# Side-chain swaps in a minibinder for riboflavin-specific deaminase

The target is riboflavin-specific deaminase from Nostocales, possibly a single domain of it.

Target sequence: MHDEGFMLAALRQSRKALPECLPNPPVGCVIVDADTEEIVAEGYTRAPGKHHAEADALYQIQGKAFNFLKMYVTLEPCSFHGRTPACALAIAQDSRIHEIYVSVVDPDPRNNGQGLNILKKSGKTVYVGLCAHEVNLFINQYLLT

Starting binder: NEAISRQIAKDILTYLYKKYGGKFLSDEEIYKKAEKMVKRIKHPKKILKIFMKEYRKLRRKLQ

Co-folded model of the target and the binder:
Amino acid sequence: MHDEGFMLAALRQSRKALPECLPNPPVGCVIVDADTEEIVAEGYTRAPGKHHAEADALYQIQGKAFNFLKMYVTLEPCSFHGRTPACALAIAQDSRIHEIYVSVVDPDPRNNGQGLNILKKSGKTVYVGLCAHEVNLFINQYLLT
Amino acid sequence: NEAISRQIAKDILTYLYKKYGGKFLSDEEIYKKAEKMVKRIKHPKKILKIFMKEYRKLRRKLQ
Repeated sequence: MHDEGFMLAALRQSRKALPECLPNPPVGCVIVDADTEEIVAEGYTRAPGKHHAEADALYQIQGKAFNFLKMYVTLEPCSFHGRTPACALAIAQDSRIHEIYVSVVDPDPRNNGQGLNILKKSGKTVYVGLCAHEVNLFINQYLLT
Repeated sequence: NEAISRQIAKDILTYLYKKYGGKFLSDEEIYKKAEKMVKRIKHPKKILKIFMKEYRKLRRKLQ
């Protein structure tokens, strides 16, 4: 019910990434406090070398206490990163985040489900495919084939 | 879809033109910058072709 609305909000954030995020795909992320049903952070893919959407959102709640967060992200969190922890690892290590909704699986062979596996292995509840049609209509032209 | 490719090309043109303070770089230099941005997008050659056409058009208009 509310989950679709939050994913569409993440999709709306992802549109702000263009064109500055290129060649990285335009991703959006929202974080919701389950206790209040309010969005507490919104992020999108920044310029190359800057934050991914998830990291952009997590930075906004750095140092804040929450009992139960839900994360909505338009593309599977990355399982690989050079100098910073992969976004999937950062999410897995955040005890405040209990549920993660991922719209589209990342077809990049370096990721391709590995981000989801990291999240699942960490004990997070992971839902895949929410609003996938709507998100794909936007993001598909920006993904590796 | 050609309309999507055209919109991407125009968005990149606006971004790069603003990024470089309204200065026109050489065709080779601006092409390399746009190419870097589109290397992971579907139909990058089509987007770059439209981008260069619009870049040259803009340069003619503002000179």

Every structure and binding outcome here comes from computation, and nothing has been measured.

## I41V

Briefly, what does I41V do to predicted binding?

Result: It improves it greatly. In the binder's loop, Ile41 touches target Leu22 and Tyr142, while the smaller valine keeps only Tyr142. Binder Arg40 trades packing against target Pro23 and Leu144 for hydrogen bonding to the Leu144 backbone, suggesting that valine lets the loop settle better. This variant becomes the running best.

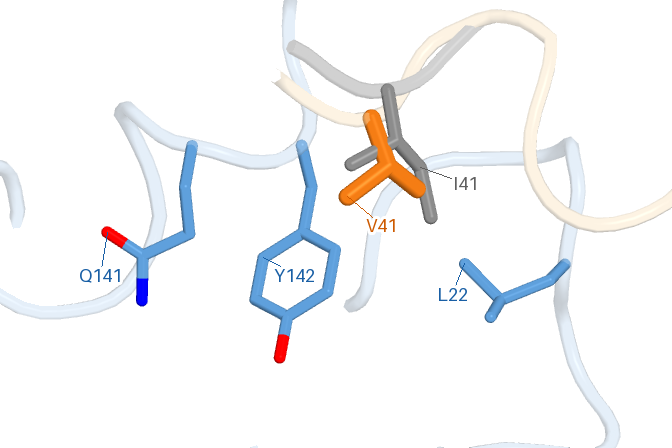
I41V, with the old side chain gray, the new one orange, and target Leu22, Gln141 and Tyr142 blue. In every panel, a dashed line is a polar contact in that particular model; the discussion ignores those that don't recur across predictions.

## K42N

Is K42N expected to hurt or help binding?

Result: Neither. Asparagine loses this loop position's contact with target Asn140 but keeps the backbone hydrogen bond to target Gln141, which may matter more. Lys42 stays.

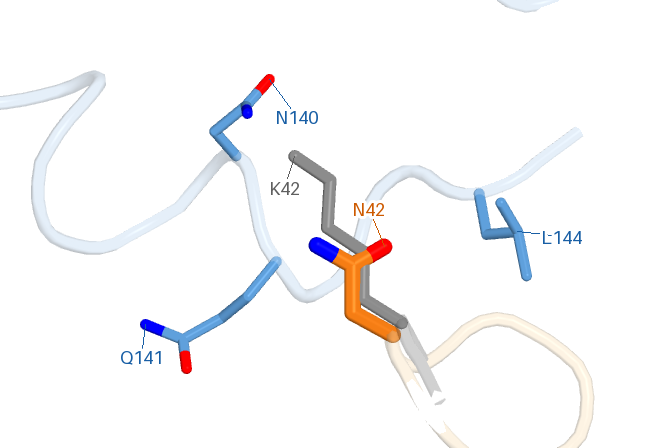
K42N beside target Asn140, Gln141 and Leu144.

## T14I

Does T14I make this a better binder in the predictions?

Result: No, it is about the same. Neither side chain at this first-helix position makes lasting contact with the target, and Thr14 stays.

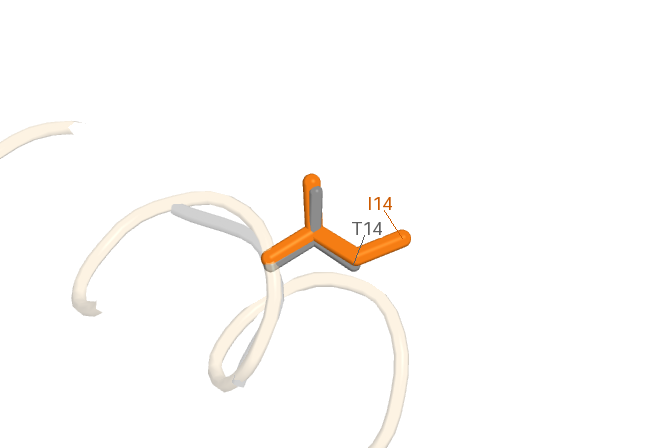
T14I, with no target residue near enough to draw.

## M37F

Would M37F tighten or loosen the modelled grip?

Result: Loosen it greatly. Met37, in the binder's second helix, rests against target Pro19 and Leu22. The variant cannot be placed reliably on the target, perhaps because a rigid ring cannot follow methionine's flexible shape. Met37 stays.

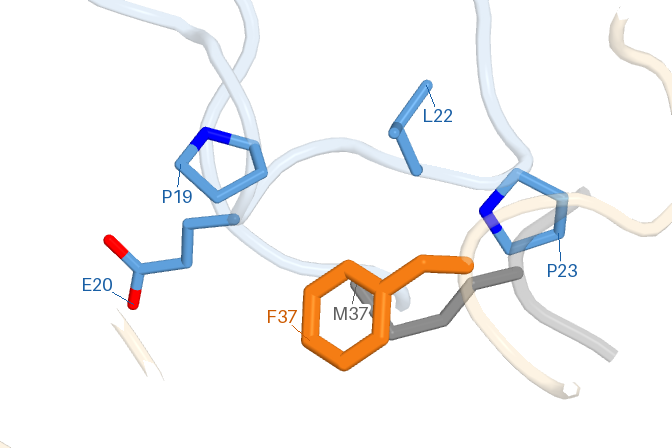
M37F with target Pro19, Glu20, Leu22 and Pro23.

## M37R

In short, how does M37R affect predicted binding?

Result: It impairs it severely, and no dependable binding arrangement emerges. Arginine is flexible, but its charge probably suits the nonpolar surface of target Pro19 and Leu22 poorly. The swap is dropped.

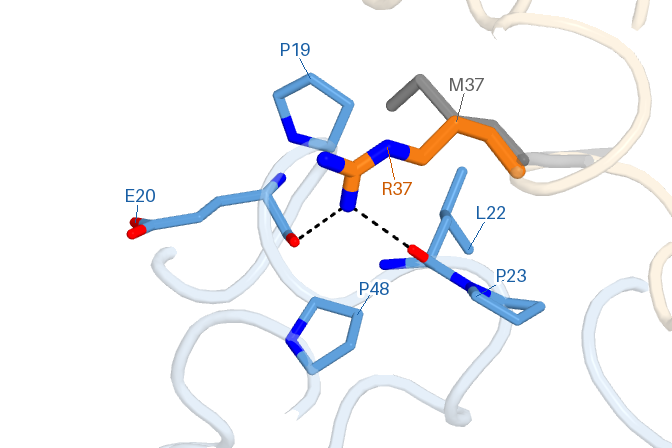
M37R with target Pro19, Glu20, Leu22, Pro23 and Pro48.

## K61E

Does K61E hurt or help computed binding?

Result: Neither. The charge reversal falls in the binder's third helix, where neither residue steadily engages the target. Lys61 stays.

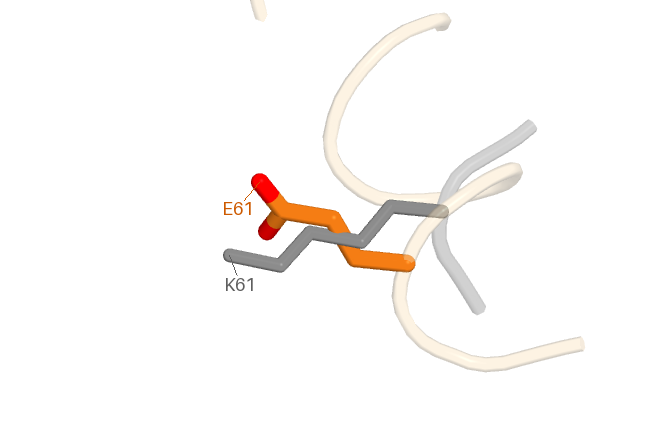
K61E, with no target residue within drawing range.

## K36W

Is K36W predicted to make a better binder?

Result: Yes, it is. Lys36, in the binder's second helix, only grazes target Pro23, whereas tryptophan lies against both Pro23 and Pro48. Aromatic faces pair well with proline rings, which plausibly explains the gain. The running best now carries I41V and K36W.

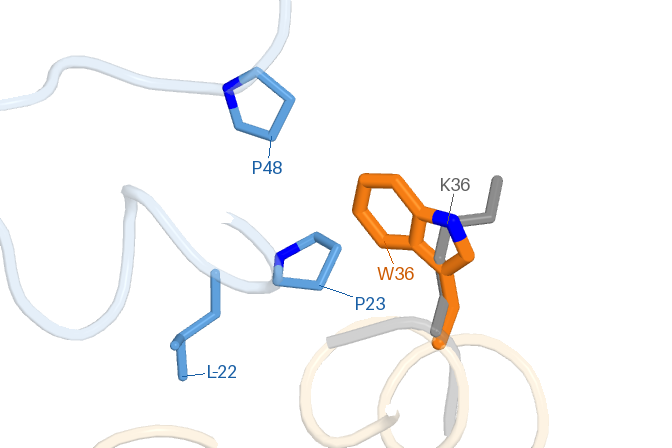
K36W beside target Leu22, Pro23 and Pro48.

## M37G

Would M37G tighten or loosen the predicted hold on the target?

Result: Loosen it greatly, leaving the binder's placement uncertain. Glycine removes the side chain that meets target Pro19 and Leu22, and it may also destabilize the helix. Met37 stays.

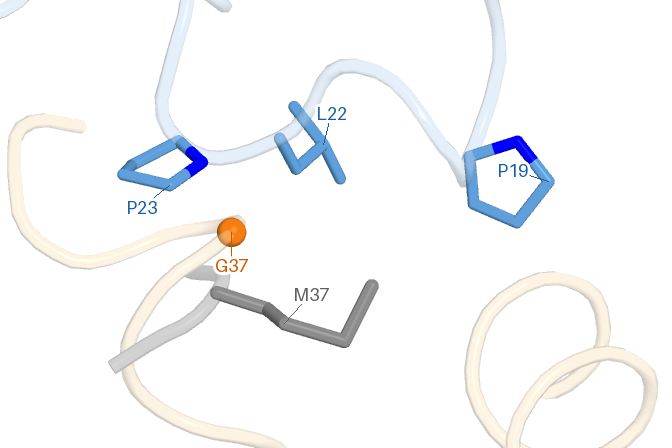
M37G laid onto the earlier design's pose, with target Pro19, Leu22 and Pro23.

## Y17F

Briefly, what does Y17F do to modelled binding?

Result: Essentially nothing. This first-helix ring has no consistent target contact with or without its hydroxyl group. Tyr17 stays.

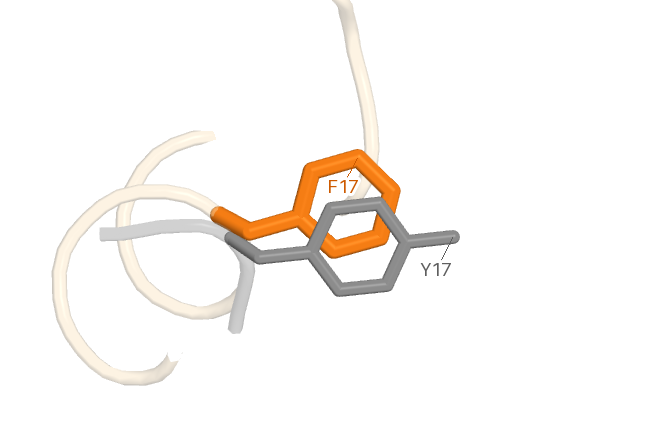
Y17F, with no target residue close enough to show.

## W36F

Is W36F expected to hurt or help binding?

Result: Neither. Phenylalanine keeps the contact with target Pro23 but loses Pro48, suggesting that an aromatic ring against Pro23 supplies most of the benefit. The running best keeps Trp36.

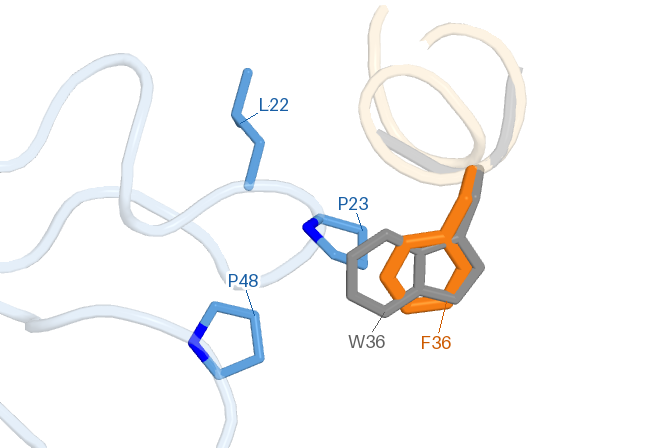
W36F beside target Leu22, Pro23 and Pro48.

## Y20N

Does Y20N make a better binder in the predictions?

Result: No, it is much the same. Neither the large ring nor the small amide holds a target contact from this spot in the first helix. Tyr20 stays.

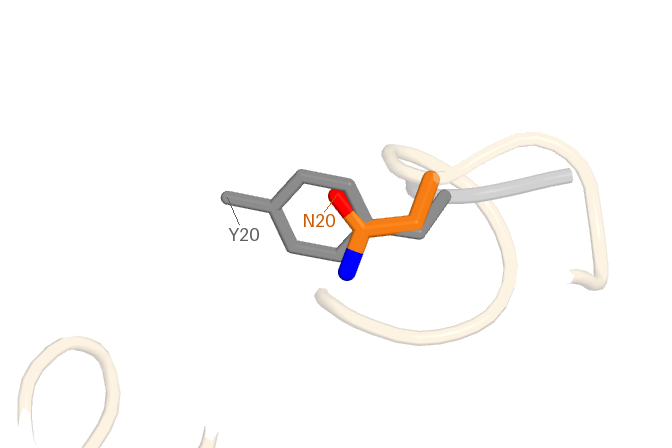
Y20N, with no target residue near enough to appear.

## M37F alongside Trp36

With binder Trp36 present, would M37F tighten or loosen the modelled grip?

Result: Loosen it greatly, as before. Phenylalanine reaches target Leu22 but misses Pro19, whereas methionine spans both. Being hydrophobic is apparently not enough, and Met37 stays.

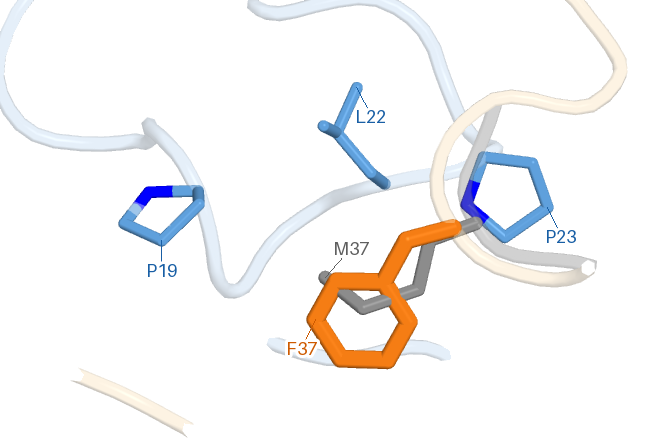
M37F with target Pro19, Leu22 and Pro23.

## M37L

In short, how does M37L affect predicted binding?

Result: It impairs it. Leucine also retains only target Leu22, and binder Asp11 loses its own contact with target Pro19. Methionine's unbranched reach seems to fit this site best, so it remains.

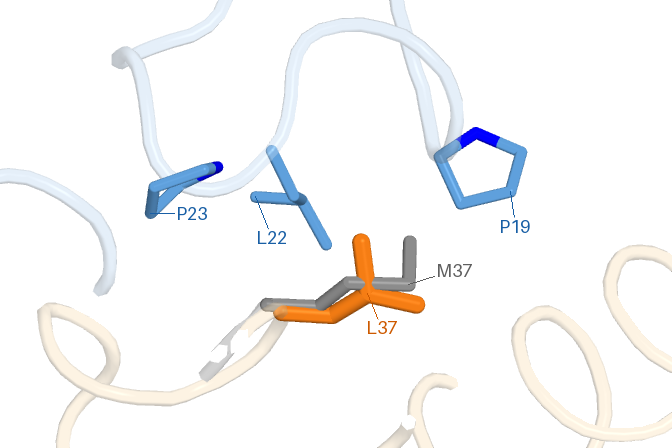
M37L with target Pro19, Leu22 and Pro23.

## K42R

Does K42R hurt or help computed binding?

Result: Neither. Arginine forms a hydrogen bond with target Asn140 in place of lysine's packing and preserves the backbone bond to target Gln141. As with asparagine, that backbone link seems to be what counts. Lys42 stays.

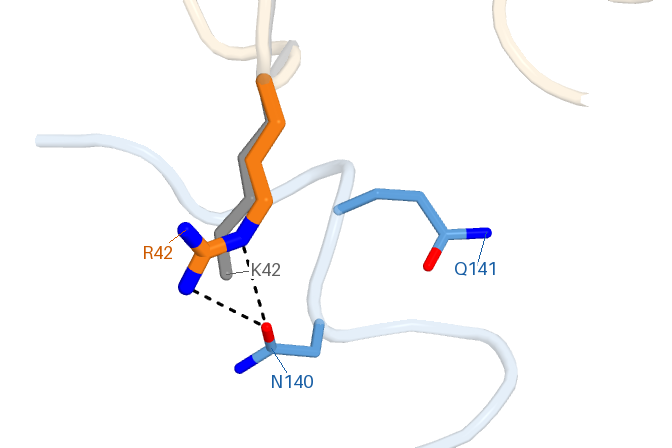
K42R beside target Asn140 and Gln141.

## V41L

Is V41L predicted to make a better binder?

Result: No, a far worse one. Leucine still meets target Tyr142, but the flanking backbone hydrogen bonds vanish, from binder Arg40 to target Leu144 and from binder Lys42 to target Gln141. Like isoleucine, leucine may be too bulky for the loop to seat well. Val41 stays.

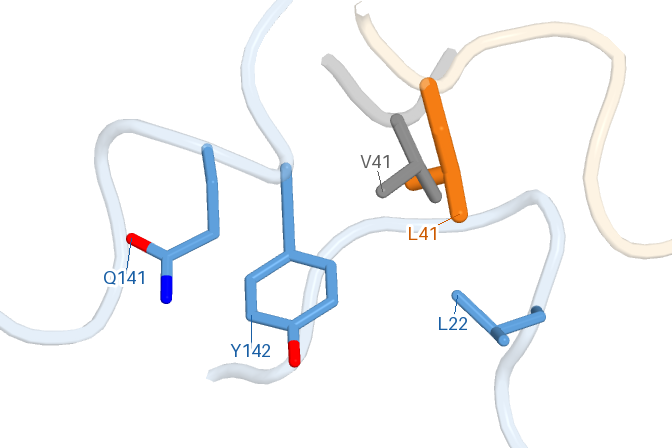
V41L with target Leu22, Gln141 and Tyr142.

## Y15S

Would Y15S tighten or loosen the predicted grip?

Result: Loosen it. Tyr15, in the binder's first helix, covers target Pro19 and Glu20, which the short serine scarcely reaches. The lost packing is the likely cost, and Tyr15 stays.

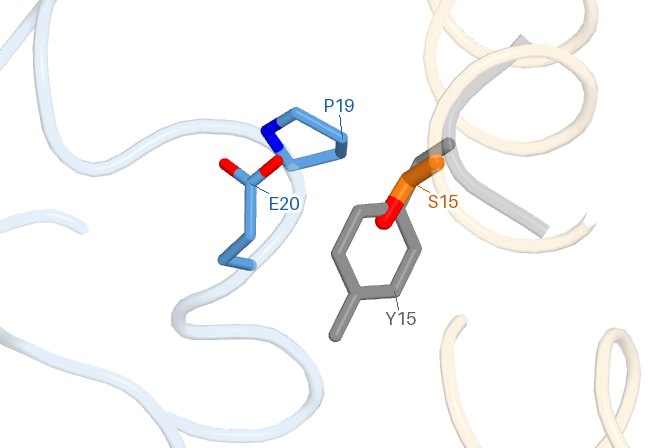
Y15S beside target Pro19 and Glu20.

## K39S

Briefly, what does K39S do to modelled binding?

Result: Little or nothing. Lys39, in the binder's loop, leans on target Pro23, while serine only brushes Pro23 and Leu144. Binder Arg40 picks up contact with Pro23 and may compensate. Lys39 stays.

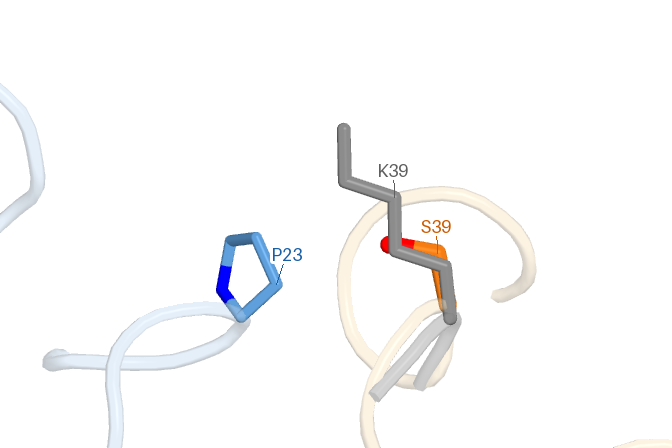
K39S beside target Pro23.

## D11I

Is D11I expected to hurt or help binding?

Result: It hurts. From the first helix, isoleucine keeps aspartate's contact with target Pro19 and adds Leu18, and binder Ile4 and Arg40 gain packing too. However, Arg40 loses its backbone hydrogen bond to target Leu144, which may outweigh those additions. Asp11 stays.

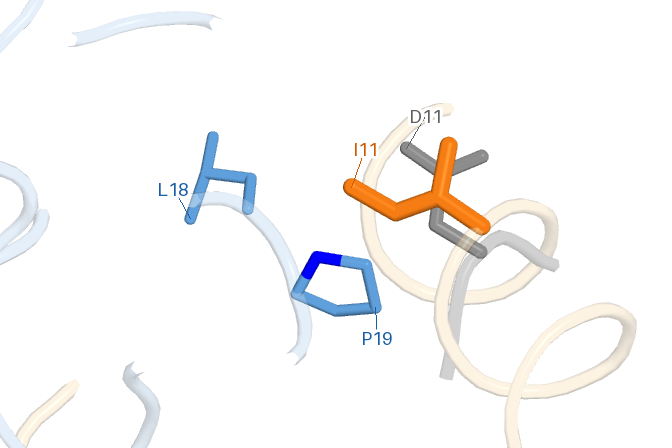
D11I with target Leu18 and Pro19.

## K42P

Does K42P make a better binder in the predictions?

Result: No, a worse one. Proline touches target Gln141, Tyr142, Leu143 and Leu144, but it has no backbone NH to donate. The hydrogen bond to Gln141 disappears, as does binder Arg40's backbone bond to Leu144. These losses probably outweigh the new contacts, including a hydrogen bond from Arg40 to target Asn24. Lys42 stays.

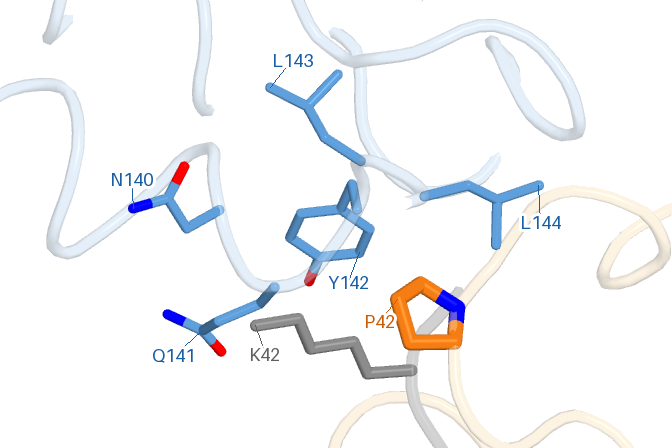
K42P with target Asn140, Gln141, Tyr142, Leu143 and Leu144.

## The final design

The overall best carries I41V and K36W and is predicted to bind far better than the starting design.

Final binder: NEAISRQIAKDILTYLYKKYGGKFLSDEEIYKKAEWMVKRVKHPKKILKIFMKEYRKLRRKLQ

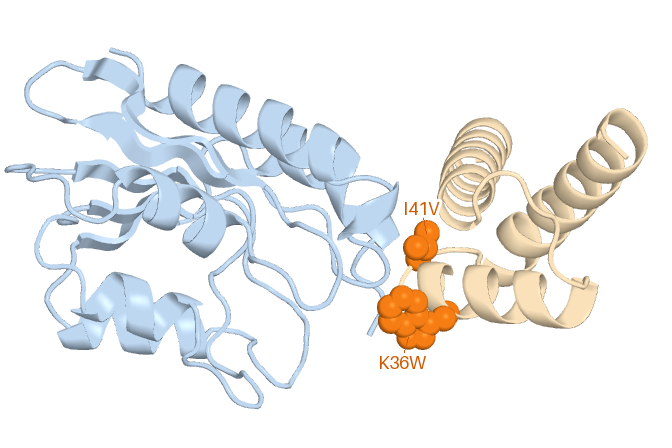
The whole final complex, with the target pale blue, the binder pale orange and the side chains changed by I41V and K36W as orange spheres.

## What this target wants from a binder

The predictions favor well-fitted nonpolar packing around target Pro19, Leu22 and Pro23. Binder Met37 spans Pro19 and Leu22 and outperforms every replacement tried. Binder position 36 favors an aromatic ring against Pro23, either tryptophan or phenylalanine, and position 15 favors tyrosine over serine. Binder Ile8 and Ile12 meet target Tyr142 and Leu22, respectively, though neither is tested by a swap.

The predictions also favor a loop that bonds backbone to backbone, from binder positions 40 and 42 to target Leu144 and Gln141. Between them, a compact valine at 41 does best against target Tyr142, while binder position 42 accepts lysine, asparagine or arginine.

The swaps to avoid, by these predictions, are leucine or isoleucine at 41, proline at 42, isoleucine at 11, serine at 15, and phenylalanine, leucine, arginine or glycine at 37. Extra packing does not appear to repay a lost backbone hydrogen bond, and the swaps at binder positions 14, 17, 20 and 61, which lack steady target contacts, make little difference.